Client: The target is the phage gp6-like head-tail connector protein from Bacillota: MKISDVTIDDLKEYAHVYHNEDDKLFTSILAAGKSYIKGYTGLSIEKMDELEDITIVLFVLSNEMYDNRTFSVQDDKVNFVVKSILDMHSINLL

The starting nanobody, numbered sequentially, is: QVQLVETGGGLVQPGGSLRLSCTASGFTFSDYDTTWYRQAPGKQRELVAVITAEDDGTNYTDSVRGRFTISRDNTKNMVYLQMNSLKPEDTAVYYCNVLSSDSWGQGTQVTVSS

Structure prediction before any mutation:
Amino acid sequence: MKISDVTIDDLKEYAHVYHNEDDKLFTSILAAGKSYIKGYTGLSIEKMDELEDITIVLFVLSNEMYDNRTFSVQDDKVNFVVKSILDMHSINLL
Amino acid sequence: QVQLVETGGGLVQPGGSLRLSCTASGFTFSDYDTTWYRQAPGKQRELVAVITAEDDGTNYTDSVRGRFTISRDNTKNMVYLQMNSLKPEDTAVYYCNVLSSDSWGQGTQVTVSS
């Protein structure tokens, strides 16, 4: 699945959410998750669409944001596997 | 061709306020999710705030929540970041962008120092 094709229904299914009460929250989470990955990696959306493991990162980050009822992804709280995948594809230098 | 220009940065004391502006050519902000980012030396570019096109939803990284406010003025085709209660940790170059843009502006430097 391409990252640009992910919908809030996909995020809800991943999170086992079967009601519509949090749809506005999921919309913001989807936007924040894609934007976080773009900023971190420096990749274009076209390049992100080529990478299935980047889409997995979006699902993991979005589920974490939903579980915490927050829109933040902080570097010191990022899952180690997620960070490893992001670093593998990043064109940004530290 | 899409271009984004960030303005409004400067030097400010801790506890101060700044308002950043994002202007665009080649597209309309109401059609896109828009994000403010920041980058300090030696760090990855981090998300600060997002405003969604669909329902004007806003979100913030935890470190700025309650202090920063993202907003959009569709009449002027501008996006803003109001930054209050600034801390030295907020020192960075600030950028705005949309997901579909492959280019970044020059950014605007914010420096918070006594």

Consultant: Every structure and outcome here is computed, with no lab measurement behind it.

Client: For predicted binding, is L99F/D102N an upgrade or a downgrade?

Consultant: An upgrade, and this mutant becomes the parent. In CDR3, L99 lies against the target's K34, K38 and I45, and F99 extends that reach to I3 and M48. D102 sits near the target's like-charged E46, whereas neutral N102 hydrogen bonds to E46 and the I45 backbone and touches S44. Fuller packing and relief of repulsion may both help, but their shares can't be separated.

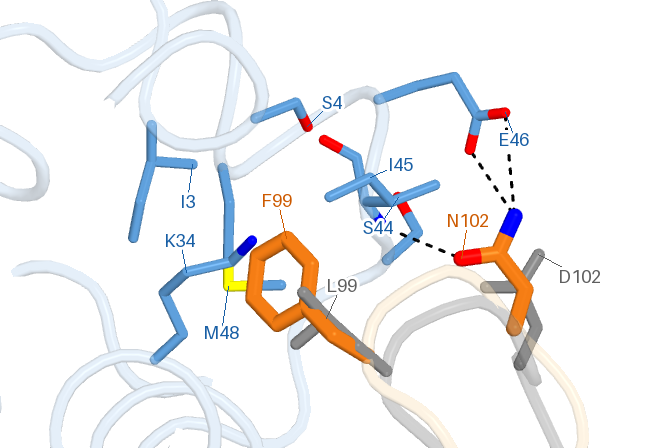
L99F/D102N near target K34, S44, I45 and E46, with old side chains gray, new ones orange and target residues blue. Each close-up shows one of several predicted models, with close polar atoms joined by dashes; a bond that most other predictions lack is treated as absent in the text.

Client: How does T58D/F99L look for predicted binding?

Consultant: Very poor, with no reliable docking predicted. T58 in CDR2 only grazes the target's S28, so aspartate adds a charge at the rim, while leucine removes the ring lying against I45 and M48. Either could be responsible.

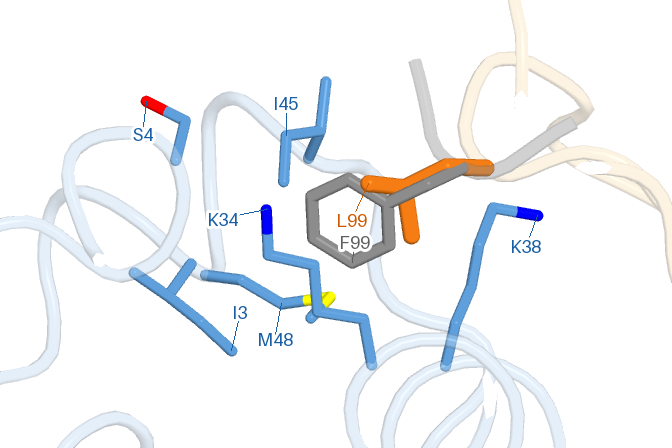
F99L beside target I3, K34, K38, I45 and M48.

Client: After T52E, how well is the binder expected to bind?

Consultant: Probably far less well, as it no longer settles into a trustworthy pose. T52 in CDR2 rests against T27 and S28 on a target helix. A longer, charged side chain may not fit that close approach.

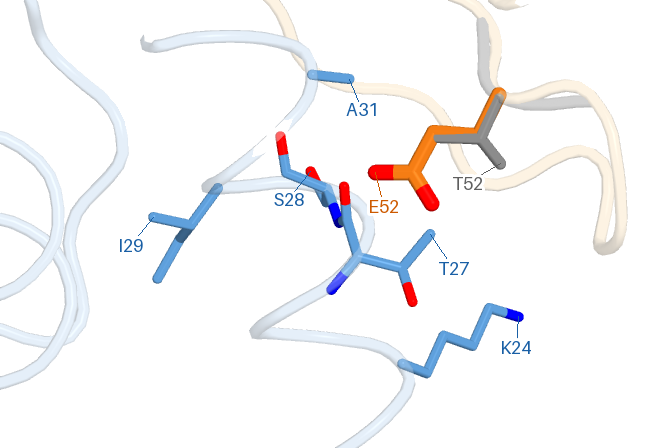
T52E laid onto the parent's pose, near target K24, T27, S28 and A31.

Client: Give a predicted verdict on F99L/S101L: tighter, looser or the same?

Consultant: Much looser, with no dependable placement. In the parent, the backbones of F99 and S101 both hydrogen bond to the target's K38. Losing the ring or making 101 bulky could unsettle that loop. The starting design docks with L99, so leucine there can't simply be blamed.

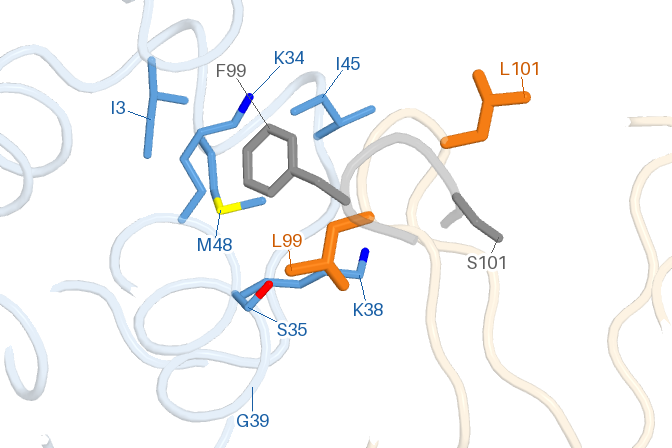
F99L/S101L laid onto the parent's pose, near target K34, K38 and I45.

Client: Does F29L make the binder bind better in the predictions?

Consultant: No, far worse, and the docking becomes uncertain. F29 in CDR1 has no stable contact with the target, so contacts don't explain this. Phenylalanine here commonly tucks into a nanobody's own core, and it may hold the loop in shape.

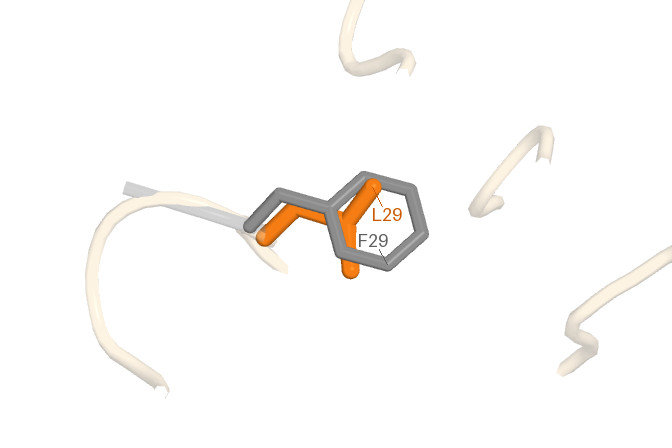
F29L laid onto the parent's pose, with no target residue close enough to draw.

Client: Does D33S/F99V improve the modelled fit at the interface?

Consultant: No, predicted binding worsens sharply, and no convincing complex forms. D33 in CDR1 touches the target's A31, and F99 spans the patch around K34, K38 and I45. Both replacements are smaller and may leave gaps, though neither is tested alone.

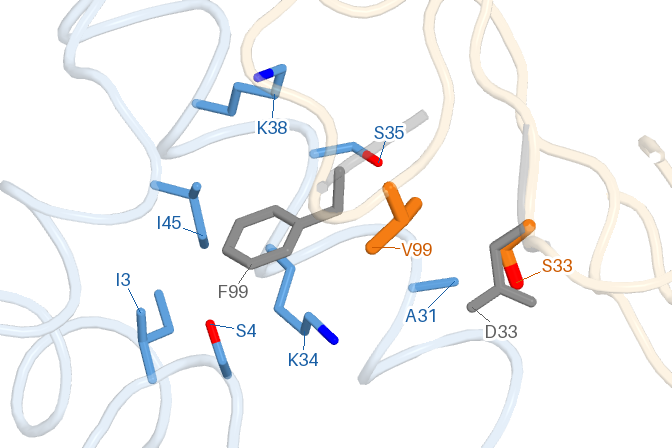
D33S/F99V laid onto the parent's pose, near target A31, K34, K38 and I45.

Client: Is Y32D a predicted upgrade or downgrade?

Consultant: An upgrade, giving a new parent. Neither tyrosine nor aspartate at this CDR1 position keeps contact with the target. Elsewhere, the binder's N97 gains a hydrogen bond to target K38, while F99 loses I3 and M48. The benefit seems indirect, perhaps through loop positioning.

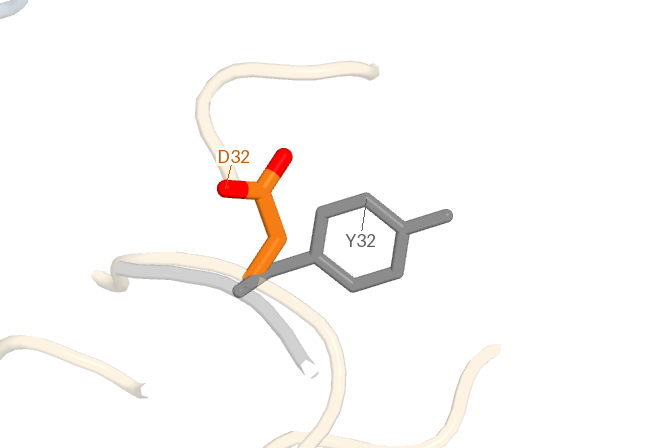
Y32D, with no target residue close enough to draw.

Client: How does D55F look in the predictions?

Consultant: Unremarkable, with binding essentially unchanged, so D55 stays. This CDR2 aspartate touches the target's K24, and phenylalanine touches both K24 and T27. An acid near a lysine might look essential, but the position appears tolerant.

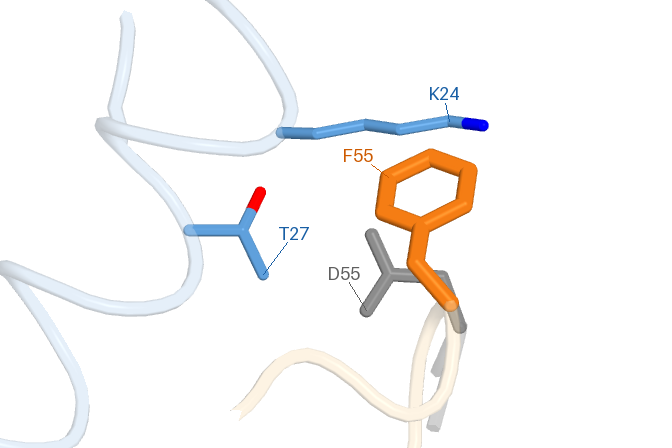
D55F beside target K24 and T27.

Client: After N102H, what binding should I expect?

Consultant: Probably weaker than the parent's. Histidine still hydrogen bonds to the target's E46, but loses asparagine's contact with S44 and its bond to the I45 backbone. Small gains at the binder's D62 and F99 don't compensate. The compact amide seems to fit this spot better than a ring.

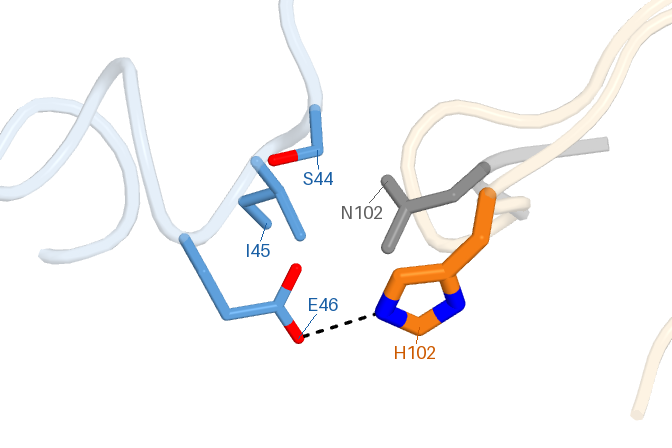
N102H beside target S44, I45 and E46.

Client: Is D55E/N59L predicted to be tighter, looser or the same?

Consultant: About the same, so the parent stands. E55 only brushes the target's K24. In CDR2, N59 hydrogen bonds to target S28 and touches F71, while leucine trades that bond for wider contact with I29, A32 and M65. The binder's N97 also loses its bond to K38, so gains and losses may cancel.

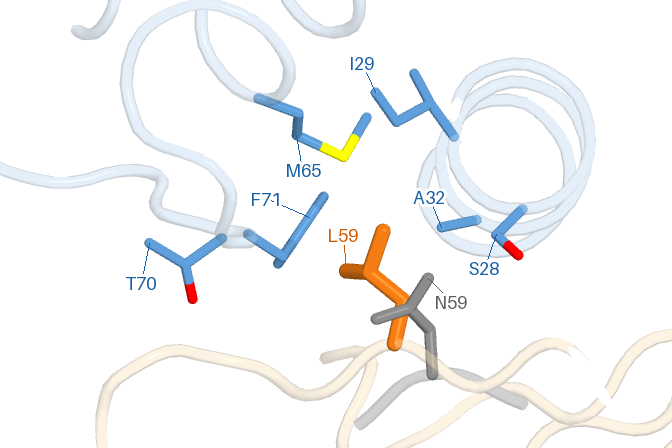
N59L among target S28, I29, A32, M65 and F71.

Client: Does T35L/F99M raise predicted binding?

Consultant: No, it falls, and the pose shifts. The binder's T35 hydrogen bonds to the target's S35, which leucine can only touch. M99 keeps the neighbors of F99 but loses the backbone bond to K38. Framework Y37 swaps its bond from the backbone of S35 to the side chain and loses contact with G39. Disturbing these anchors plausibly costs binding, but either substitution could be the cause.

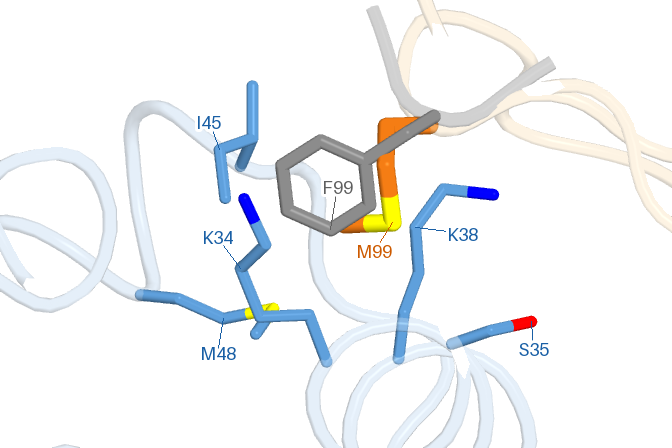
F99M beside target K34, S35, K38 and I45.

Client: Does N59I improve complementarity in the modelled complex?

Consultant: Yes, predicted binding improves, and this becomes the parent. Isoleucine gives up the hydrogen bond to target S28 and the contact with F71, and nestles against S28, I29 and A32. The binder's T52 gains contact with S28, and D62 bonds to target T70. A nonpolar side chain seems to suit this largely hydrophobic patch. Leucine brought no net gain, which could reflect its different branching or the accompanying D55E.

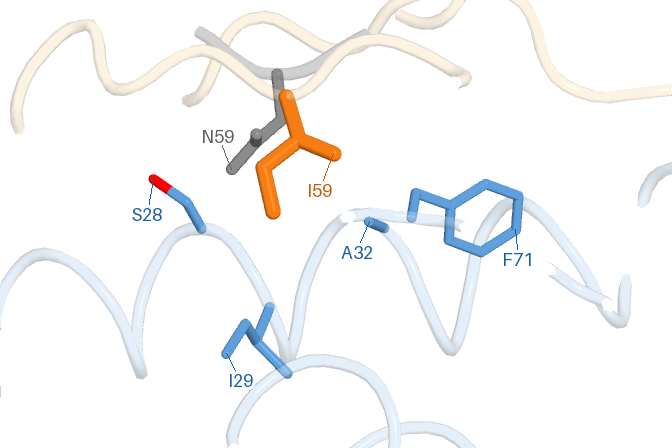
N59I among target S28, I29, A32 and F71.

Client: By prediction, is E54L/F99D an upgrade or a downgrade?

Consultant: A downgrade. E54 in CDR2 rests against the target's T27, which leucine hardly reaches. D99 keeps the backbone bond to K38 but loses the ring's packing with K34, K38 and I45, and N102 loses its bonds to target I45 and E46. A short acid seems a poor replacement for that nonpolar surface, though E54L may contribute.

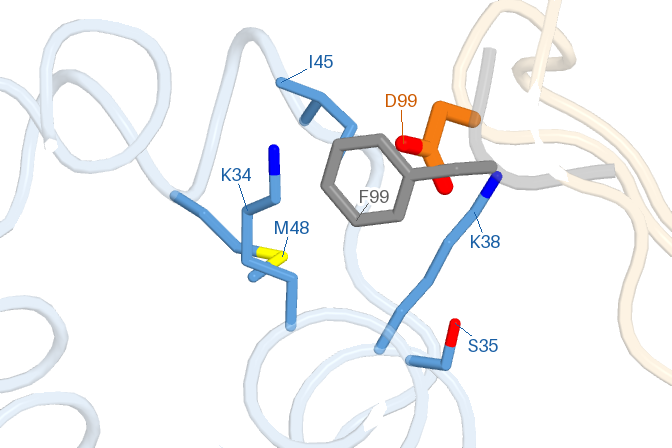
F99D near target K34, K38 and I45.

Client: How does I59N/F99E look for computed binding?

Consultant: Very poor. N59 leaves the target's S28, I29 and A32 and touches only F71, undoing an earlier gain. E99 forms a salt bridge with K34 and still touches I45, but no longer lies along K38. The binder's V50, T52 and D62 lose contacts too. The salt bridge evidently can't offset the combined losses.

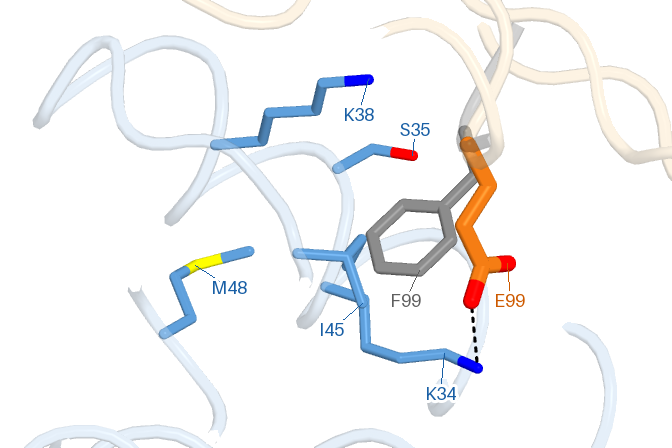
F99E near target K34, K38 and I45.

Client: After V50N/S100A, how well is it predicted to bind?

Consultant: Probably better, and this mutant is the new parent. V50 in CDR2 touches the target's A31 and A32; asparagine keeps A32 and adds a hydrogen bond to S35. Position 100 in CDR3 stays marginal, grazing I45 instead of K38. The binder's R45 now bonds to the backbone of target G39, and N102 to K38, while D33 and T52 each lose some contact. The bond to S35 is an appealing explanation, but V50N isn't tested alone.

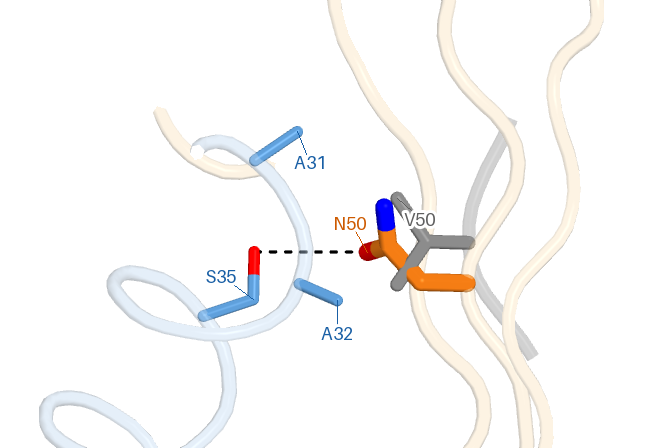
V50N beside target A31, A32 and S35.

Client: What is the predicted verdict on F99Y: tighter, looser or the same?

Consultant: About the same, so F99 stays. Tyrosine keeps the contacts with target K34, S35, K38 and I45 and the backbone bond to K38, and also reaches M48. Its hydroxyl finds no hydrogen-bond partner on the target, which suggests the shared ring does the work.

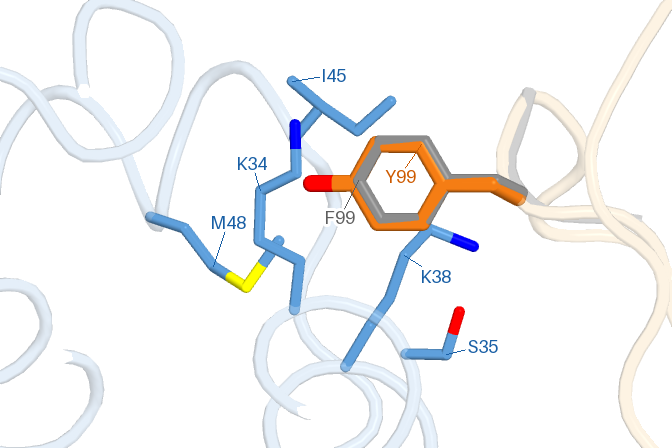
F99Y among target K34, S35, K38, I45 and M48.

Client: Which design comes out best overall?

Consultant: The one carrying Y32D/V50N/N59I/L99F/S100A/D102N, predicted to bind far better than the start, with a confidently modelled interface: QVQLVETGGGLVQPGGSLRLSCTASGFTFSDDDTTWYRQAPGKQRELVANITAEDDGTIYTDSVRGRFTISRDNTKNMVYLQMNSLKPEDTAVYYCNVFASNSWGQGTQVTVSS

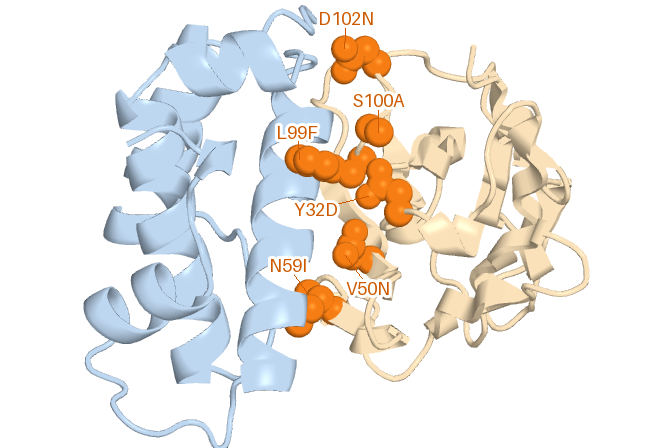
The whole final complex, with the target pale blue, the binder pale orange and side chains that differ from the start as orange spheres.

Client: What does this target want from a binder?

Consultant: The predictions favor a binder that covers the target's helical face from S28 to G39. Around target S35, they favor hydrogen-bonding side chains: the binder's T35, Y37 and N50. They favor isoleucine at 59 against target I29, A32 and F71, with framework L47 covering A32 and Y36 and D62 bonding to T70.

In CDR3, they favor an aromatic ring at 99 across target K34, K38 and I45, backbone bonds from 99 and 101 to K38, and a compact neutral amide at 102 near S44. Away from the interface, they favor keeping F29 and placing aspartate at 32. Position 55 is forgiving.

The clearest things to avoid are glutamate at 52, leucine at 29 and histidine at 102. Every mutant that removes the ring at 99 also fares worse, though always alongside another substitution. Extra contacts or a new salt bridge don't by themselves guarantee better predicted binding.